Mutating a minibinder against a Caldivirga methyltransferase

A tryptophan on a β-strand is the most distinctive residue of this site on a SAM-dependent methyltransferase from an unclassified Caldivirga. Around it lie hydrophobic side chains and polar loops, the surface addressed by a 68-residue minibinder. All structures and effects described here came from comparing computed models, and none was measured.

Target sequence, possibly one domain of the protein: MSIRVPYVPTPTSVAIDIIRRVNPRPGEVIVDAGAGECNVVIAAAKQFNLVGLGIEKDPLLVKRCLERISEERLYGKVYVVWGDIFKFNYSIADIVYLYLGTDVNRELAPMLFSTLRRGSRVVSHDFEIPGYKPIESGVVKGPLREHRYYVYVK

Starting binder sequence: MRFYRPRPDGDDSSVDGDIDIENTPDGFRLRVTPDDGEPRERTRDASDDSFDLDDLFDFLAAAADERR

Predicted starting complex, target first:
């Protein structure tokens, strides 16, 4: 049986509230692993003056993300990587945003935490990272439901 | 990995490679490795808490061009 995981974009208000939990500072780099159309990194750049980098393997979503960056005029603020989140070197990130699911988080965690710099933060939307203890967790309210978050530090 | 830098005229530039950043007591060690080239390293002082992705993209792109 093949189970298709639906693509559900993160509402802008939810992404902003979750990112606030990691105390973002202007100029910090946020990486969204599995960025889709880059909603999270675009919101981060606009709201917190962060530098955003979205990682996405689907070339159609990469193209859509680049179009959105142009529409928003976020040149020099939001970047895109066409690539595999499991093979990416996360040392560029001050903040990593995840909305992936528990099994994917488990598979990602060795590469993620081995390449992150000390002091960098990870925030996971809805799903824990197996084998790691968050330093903070909680809920934020979205338009249709509450959303859980878990914050980790390297 | 293919890094895209969006551009105002829609002619986005890209470069294939990897970027590695390591904290040091005095700042950062920056290492760029183009897919088909030799790695290059550079250091930066910790005068601010971040680094400029445009500079990193340029560094990776320059390292890639040395393969020609």
């Amino acid at each position: 049986m093949s189970i298709r995981v639906p693509y559900v974009p993160t509402p802008t208000s939810v992404a902003i509230d979750i990112i606030r939990r990691v105390n973002p500072r202007p100029g910090e780099v946020i990486v969204d692993a599995g960025a889709g159309e880059c909603n999270v990194v675009i919101a981060a750049a606009k709201q917190f003056n962060l530098v955003g980098l979205g990682i996405e393997k689907d070339p159609l979503l990469v193209k859509r993300c680049l179009e959105r960056i142009s529409e928003e005029r976020l040149y020099g603020k939001v970047y895109v990587v066409w690539g595999d989140i499991f093979k990416f070197n996360y040392s560029i990130a001050d903040i990593v945003y995840l909305y992936l699911g528990t099994d994917v988080n488990r598979e990602l965690a060795p590469m993620l935490f081995s390449t992150l710099r000390r002091g960098s933060r990870v925030v996971s939307h809805d799903f824990e990272i197996p084998g790691y203890k968050p330093i903070e967790s909680g809920v934020v309210k979205g338009p249709l439901r509450e959303h859980r978050y878990y914050v980790y530090v390297k | 990995m293919r890094f895209y830098r969006p551009r105002p005229d829609g002619d986005d530039s890209s470069v294939d490679g990897d970027i590695d950043i390591e904290n040091t007591p005095d700042g950062f060690r920056l290492r760029v490795t183009p897919d088909d080239g030799e790695p290059r390293e550079r250091t930066r002082d910790a005068s601010d808490d971040s680094f400029d992705l445009d500079d990193l993209f340029d560094f990776l792109a320059a390292a890639a061009d040395e393969r020609r």

The binder's first strand ran alongside the target's, with Arg2 and Tyr4 forming backbone hydrogen bonds to target Trp82 and Val80. Its second strand met the target loops bearing Asn89, Ser91 and Arg117, while its Phe51 and Leu53 covered target Ile92. Each candidate was made from the running best and compared with it. Mutations always refer to the binder.

The first candidate, Ile21→Leu, Asn23→Asp and Leu53→Met, was predicted to destabilize the complex. Leu21 kept the isoleucine's contacts, and Asp23 turned a hydrogen bond with target Arg117 into a salt bridge. Met53 reached the target's own Leu53 but left its Val29 and Ile92, so a long, flexible side chain may suit this hydrophobic patch less well. The starting design remained the running best.

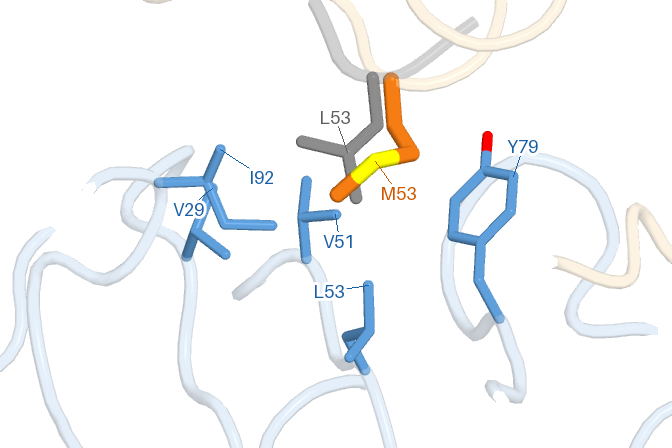
Leu53→Met near target Val29, Val51, Leu53, Tyr79 and Ile92, with the old side chain gray, the new one orange and target residues blue. These views use one predicted model apiece and draw its polar contacts as dashes; the text counts only contacts that most of the models share.

With Pro8→Ala, Asp20→Glu and Ile21→Leu, predicted binding was sharply reduced. Ala8 still touched target Tyr75, but Glu20 lay against Asn89 without the aspartate's hydrogen bond. Leu21 and binder Leu53 both lost target Ile92, and this thinner hydrophobic cover may have contributed.

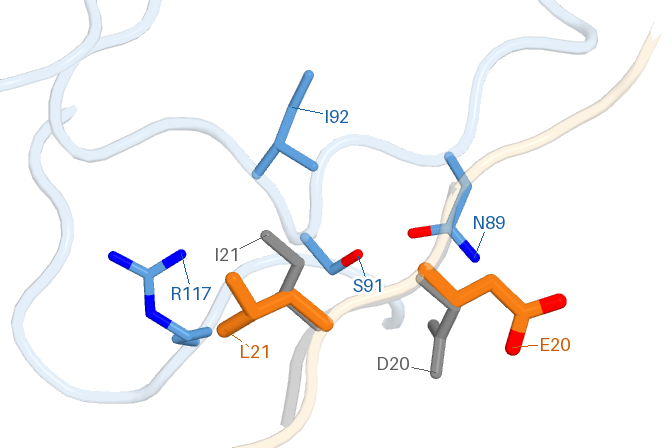
Ile21→Leu and Asp20→Glu beside target Asn89, Ser91, Ile92 and Arg117.

Arg5→Glu, Ile21→Glu and Phe51→Gln were predicted to be severely damaging. The binder could not be placed reliably, leaving only the old contacts as evidence. Arg5 had rested on target Tyr79, and Ile21 and Phe51 on Ile92 and Arg117. Polar replacements would be expected to cover an isoleucine poorly.

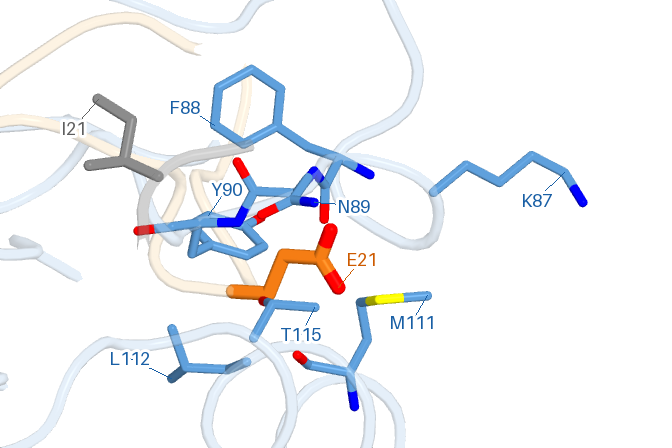
Ile21→Glu overlaid on the earlier pose, near target Lys87, Phe88, Asn89 and Tyr90.

Combining Phe3→Thr, Glu22→Arg and Asn23→Gly greatly reduced predicted binding, and no dependable arrangement emerged. Threonine is probably too small to replace a ring spanning target Val81 and Phe88. Near target Arg117, the other mutations introduced a like charge and removed a hydrogen-bonding side chain.

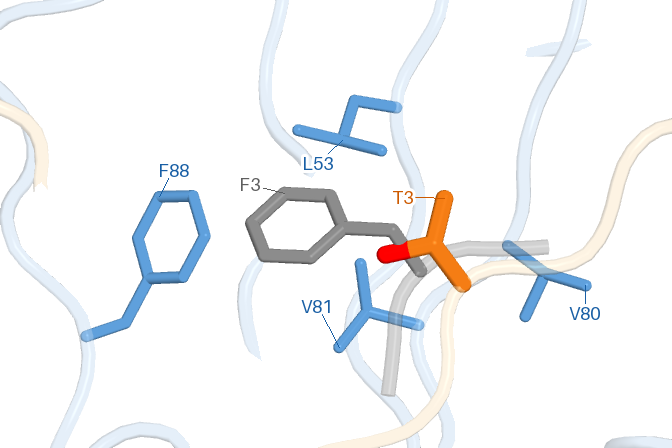
Phe3→Thr with target Leu53, Val80, Val81 and Phe88.

The candidate carrying Asp12→Met, Ile19→Tyr and Phe51→Met was predicted to destabilize the complex strongly. Two marginal positions actually gained contacts: Met12 settled against target Leu66, and Tyr19 met Phe88 and hydrogen-bonded to the Asn89 backbone. However, Met51 kept Ile92 while losing Arg117, and binder Met1 withdrew from target Gly83, Asp84 and Lys87. The new contacts apparently did not make up for the established ones.

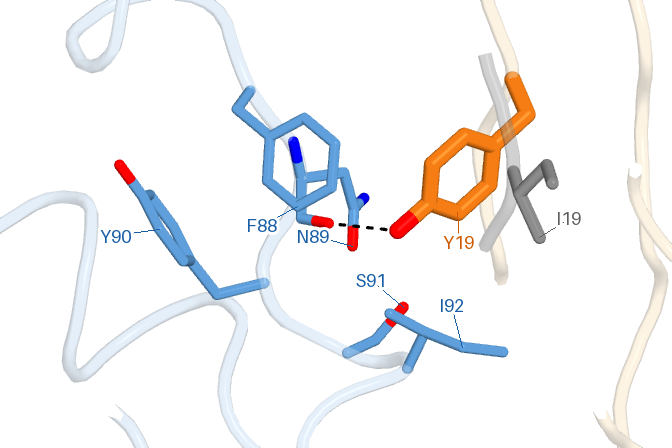
Ile19→Tyr beside target Phe88, Asn89, Tyr90, Ser91 and Ile92.

For Met1→Phe, Tyr4→Arg and Ile21→Thr, predicted binding fell steeply, and the binder's position became uncertain. Flexible Met1 had fitted among target Val81, Gly83, Asp84, Lys87 and Phe88, where a rigid ring might not. Arg4 put a charge where tyrosine had covered target Val62, Leu66 and Val80, and Thr21 offered less nonpolar surface to Ile92.

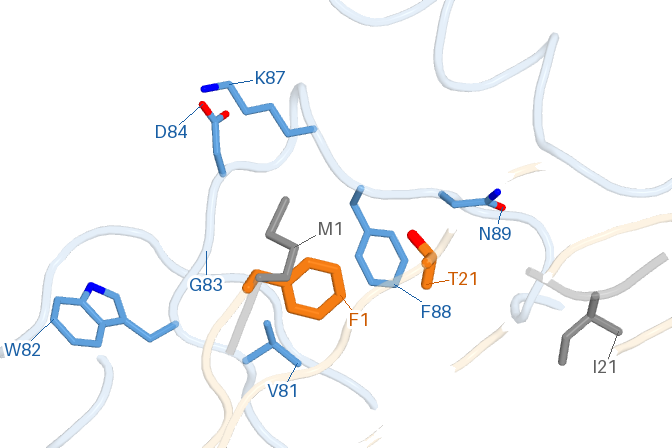
Met1→Phe and Ile21→Thr with target Val81, Trp82, Gly83, Asp84, Lys87, Phe88 and Asn89.

Phe3→Tyr, Arg5→Lys and Leu53→His were together predicted to be highly damaging, with no trustworthy model of the complex. Lysine preserved the charge beside target Tyr79. The other mutations brought polar groups to greasy surfaces, a hydroxyl near target Val81 and Phe88 and an imidazole near Val29, Val51 and Ile92. Burying such groups without hydrogen-bond partners is generally costly.

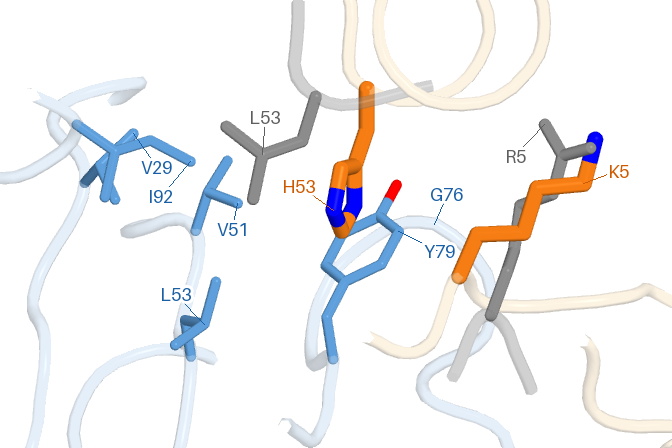
Leu53→His and Arg5→Lys overlaid on the earlier pose, near target Val29, Val51, Leu53, Tyr79 and Ile92.

Pro6→Ile, Ser50→Pro and Phe59→Leu were predicted to destabilize the complex severely, and its geometry was left unresolved. Only Pro6 had held steady target contacts, with Leu66, Ile69 and Tyr75. The other mutations could have acted through the binder's fold, by stiffening a loop or shrinking a helix side chain, but the contacts could not settle this.

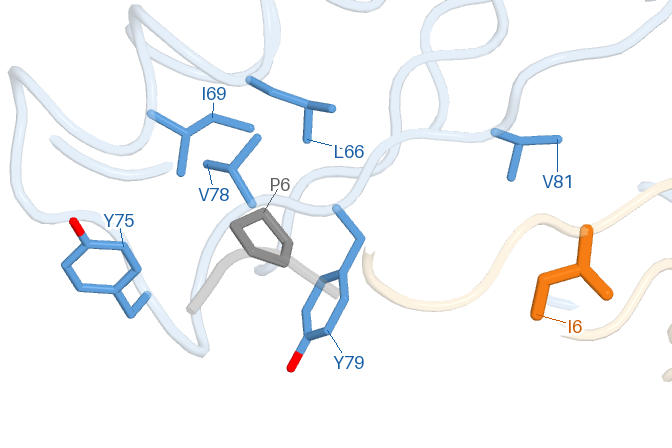
Pro6→Ile overlaid on the earlier pose, near target Leu66, Ile69, Tyr75 and Tyr79.

With Pro6→Ile, Arg7→Ala and Ser50→Lys, predicted binding was improved. Ile6 kept the proline's partners and extended to target Ser70, while position 7 still only grazed Tyr75. Lys50 formed a salt bridge with target Asp94 where serine had offered no steady contact, although it also approached the like charge of Arg117. No single mutation could be credited, but Ile6 was evidently acceptable here, which pointed to Pro50 or Leu59 as the preceding candidate's problem. All three mutations were carried forward in the new running best.

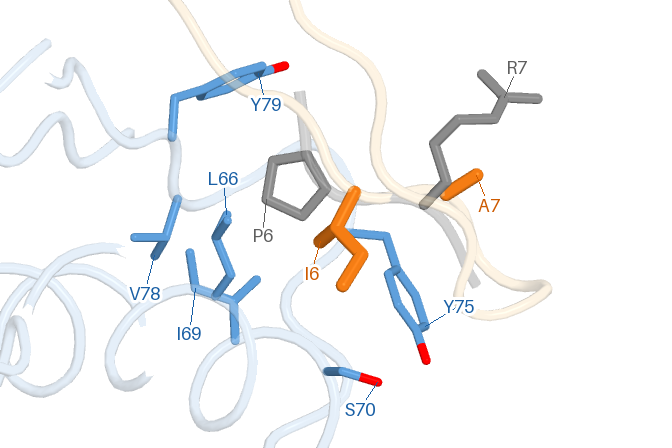
Pro6→Ile and Arg7→Ala beside target Leu66, Ile69, Ser70 and Tyr75.

Introducing Arg2→Ile, Tyr4→Gln and Ala7→Leu was predicted to be very damaging, and the binder had no well-defined placement. Arg2 had lain against target Trp82, a ring well suited to an arginine neighbor, and Tyr4 against Val62, Leu66 and Val80. Backbone hydrogen bonds do not involve side chains directly, but these two side chains may have helped hold the paired strands together. Position 7 had been peripheral.

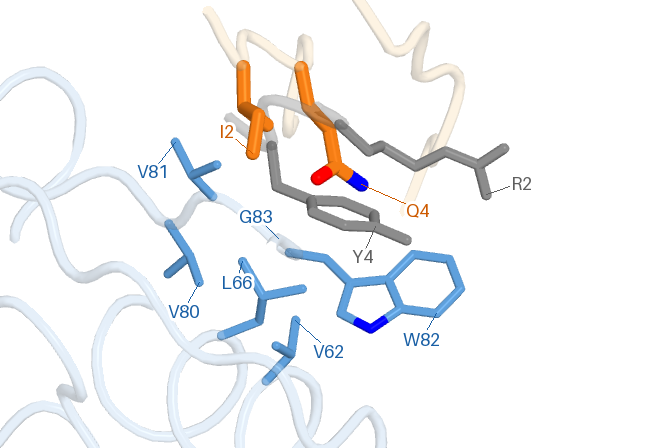
Tyr4→Gln and Arg2→Ile overlaid on the earlier pose, near target Val62, Leu66, Val80 and Trp82.

Asp20→Ala, Ile21→Leu and Ala63→Ser lowered predicted binding substantially. Ala20 could not hydrogen-bond to target Asn89, and position 63 stayed clear of the target. Leu21 kept the backbone bond to target Ser91 but shifted its side-chain contact from that residue to Ile92. Binder Phe51 also lost target Arg117, and binder Leu53 lost Ile92, suggesting a disturbance that spread beyond the mutated sites.

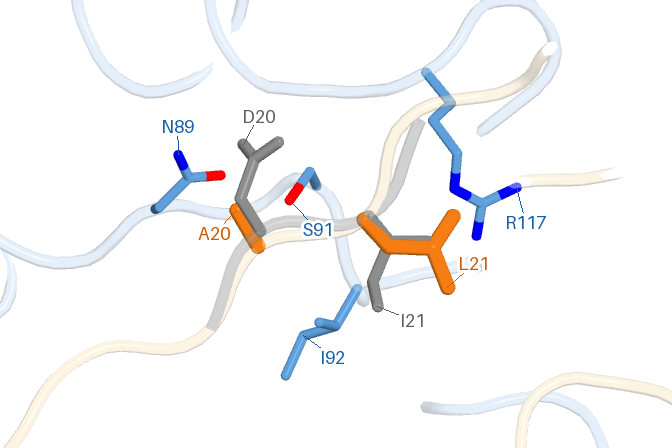
Ile21→Leu and Asp20→Ala with target Asn89, Ser91, Ile92 and Arg117.

The combination of Phe3→Tyr, Asp54→Tyr and Leu56→Met was predicted to destabilize the complex greatly, yielding no credible binding mode. Tyr3 again added a hydroxyl where phenylalanine had met target Leu53, Val81 and Phe88. Asp54 had hydrogen-bonded to target Tyr79 through both backbone and side chain, an arrangement a bulky ring would be unlikely to reproduce. Leu56 had only brushed target Ile92.

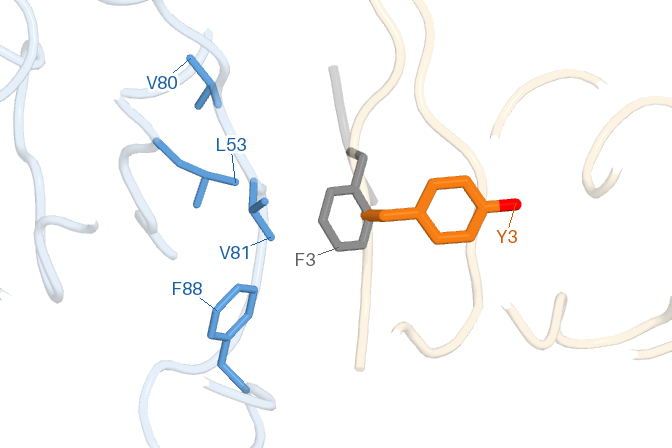
Phe3→Tyr overlaid on the earlier pose, near target Leu53, Val80, Val81 and Phe88.

After Tyr4→Trp, Lys50→Leu and Phe51→Ser, predicted binding was much reduced and the docking was unreliable. Leu50 could not form the salt bridge to target Asp94, and Ser51 lacked the ring that had covered Ile92 and Arg117. Tryptophan might also have crowded target Val62 and Leu66, though its own effect could not be separated.

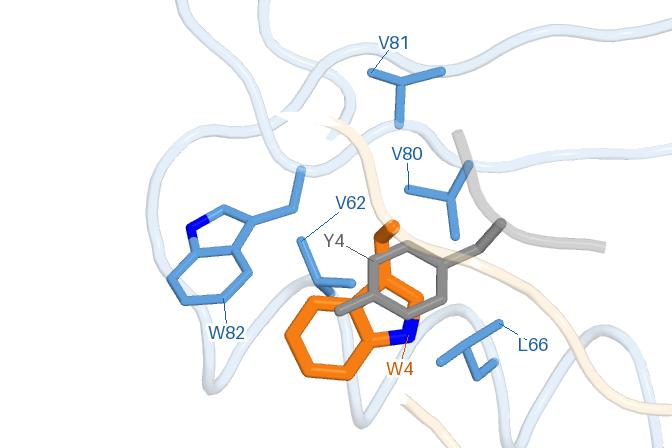
Tyr4→Trp beside target Val62, Leu66, Val80, Val81 and Trp82.

Ile6→Phe, Ile19→Leu and Asp54→Val were predicted to do major damage, leaving the binder's orientation in doubt. Phenylalanine may be too large for the space by target Leu66, Ile69 and Tyr75, which had accepted proline and isoleucine. Val54 removed the side-chain hydrogen bond to target Tyr79, while Ile19 had only skimmed Asn89 and Ser91.

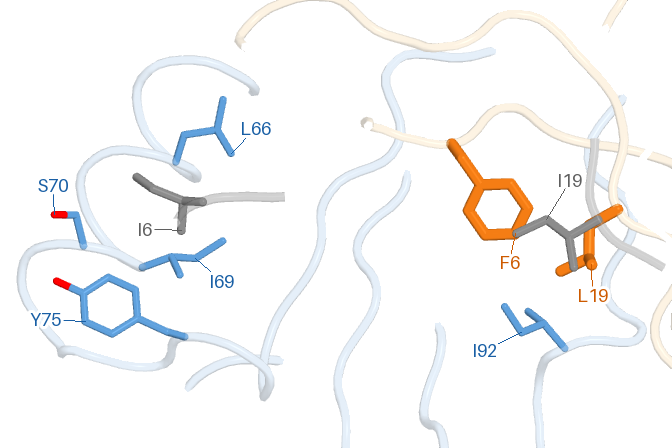
Ile6→Phe and Ile19→Leu overlaid on the earlier pose, near target Leu66, Ile69, Ser70, Tyr75 and Ile92.

With Tyr4→Phe, Asn23→Met and Phe51→Asn, a large drop in binding was predicted, and no convincing complex formed. Phe4 retained the ring that had faced target Val62, Leu66 and Val80. The other mutations looked more disruptive, since Met23 gave up the hydrogen bond to target Arg117 and Asn51 put a small polar group in place of the ring over Ile92. Whether the Tyr4 hydroxyl mattered remained open.

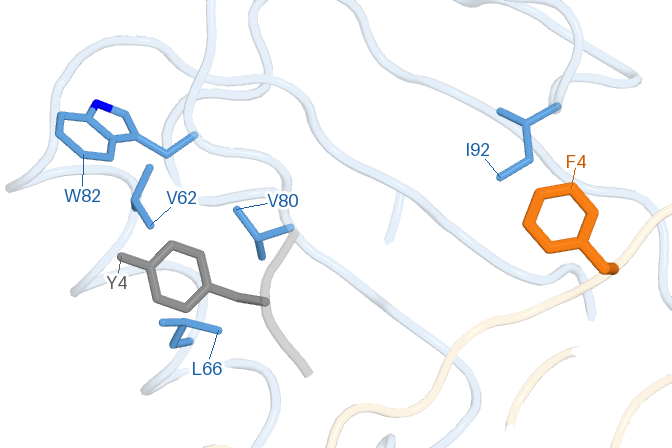
Tyr4→Phe overlaid on the earlier pose, near target Val62, Leu66, Val80 and Trp82.

Asp12→Glu, Asp20→Ser and Leu53→Val were predicted to be advantageous. Val53 retained target Val29, Val51, Tyr79 and Ile92, and binder Leu56 moved into firmer contact with Ile92. A compact, branched side chain may have let the helix sit more snugly, though the mutation was never tested alone. Glu12 remained marginal near target Leu66, and binder Ile6 lost Ser70. Ser20 gave up the hydrogen bond to target Asn89, so that bond's loss alone was unlikely to explain the Glu20 and Ala20 results. This candidate became the running best.

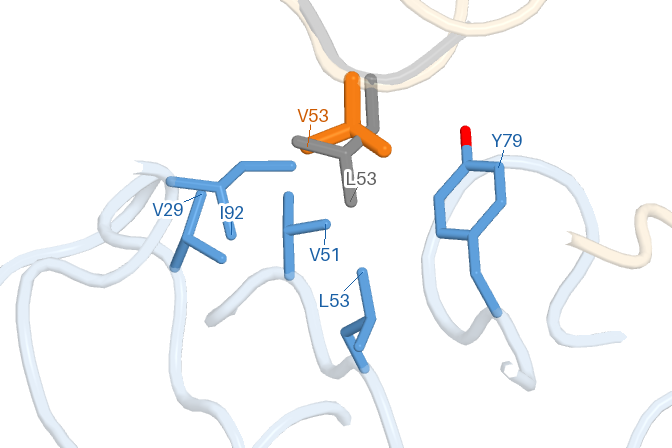
Leu53→Val among target Val29, Val51, Leu53, Tyr79 and Ile92.

Pro8→Ala, Ile21→Leu and Asn23→Asp were predicted to destabilize the complex markedly. Ala8 still met target Tyr75, Asp23 again formed a salt bridge with Arg117, and Leu21 kept its backbone bond to Ser91 while losing side-chain contact there. Elsewhere, binder Met1, Tyr4 and Phe51 lost contact with target Lys87, Val80 and Ile92, respectively, while Phe3, Ile19 and Phe51 found new partners. These mixed shifts did not clearly explain the size of the effect.

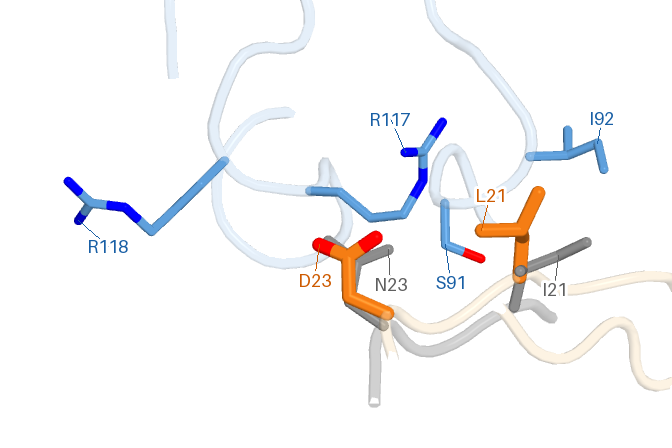
Ile21→Leu and Asn23→Asp beside target Ser91, Ile92, Arg117 and Arg118.

The best design overall therefore carried Pro6→Ile, Arg7→Ala, Asp12→Glu, Asp20→Ser, Ser50→Lys and Leu53→Val. Its interface was modelled with confidence, and its predicted binding was greatly improved over the start.

Final binder sequence: MRFYRIAPDGDESSVDGDISIENTPDGFRLRVTPDDGEPRERTRDASDDKFDVDDLFDFLAAAADERR

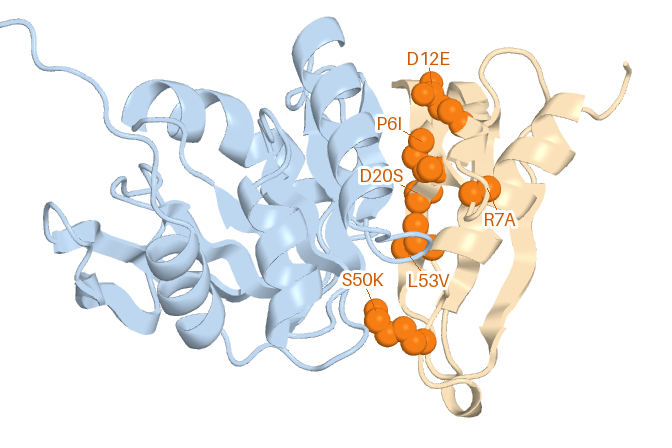
The final complex, with the target pale blue, the binder pale orange and side chains that differ from the start as orange spheres.

For this target, the predictions favor a binder strand paired with target Val80 and Trp82. Along it, they favor flexible Met1 and aromatic Phe3 against target Val81 and Phe88, Arg2 on Trp82, Tyr4 over Val62 and Leu66, and a medium-sized nonpolar residue at position 6 by Ile69 and Tyr75. Around target Ile92, they favor hydrophobic cover from binder Ile21, Phe51, Leu56 and a branched aliphatic residue at 53. The favored polar contacts join binder Asn23 to target Arg117, Lys50 to Asp94, and Asp54 to Tyr79.

Because mutations came in groups, the cautions are inferences. The predictions argue against adding polar groups at binder positions 3, 21, 51 and 53, replacing Tyr4 or Asp54, or trading established contacts for peripheral ones. Even the conservative Ile21→Leu appeared only in candidates with reduced predicted binding, as did Asn23→Asp despite its salt bridge.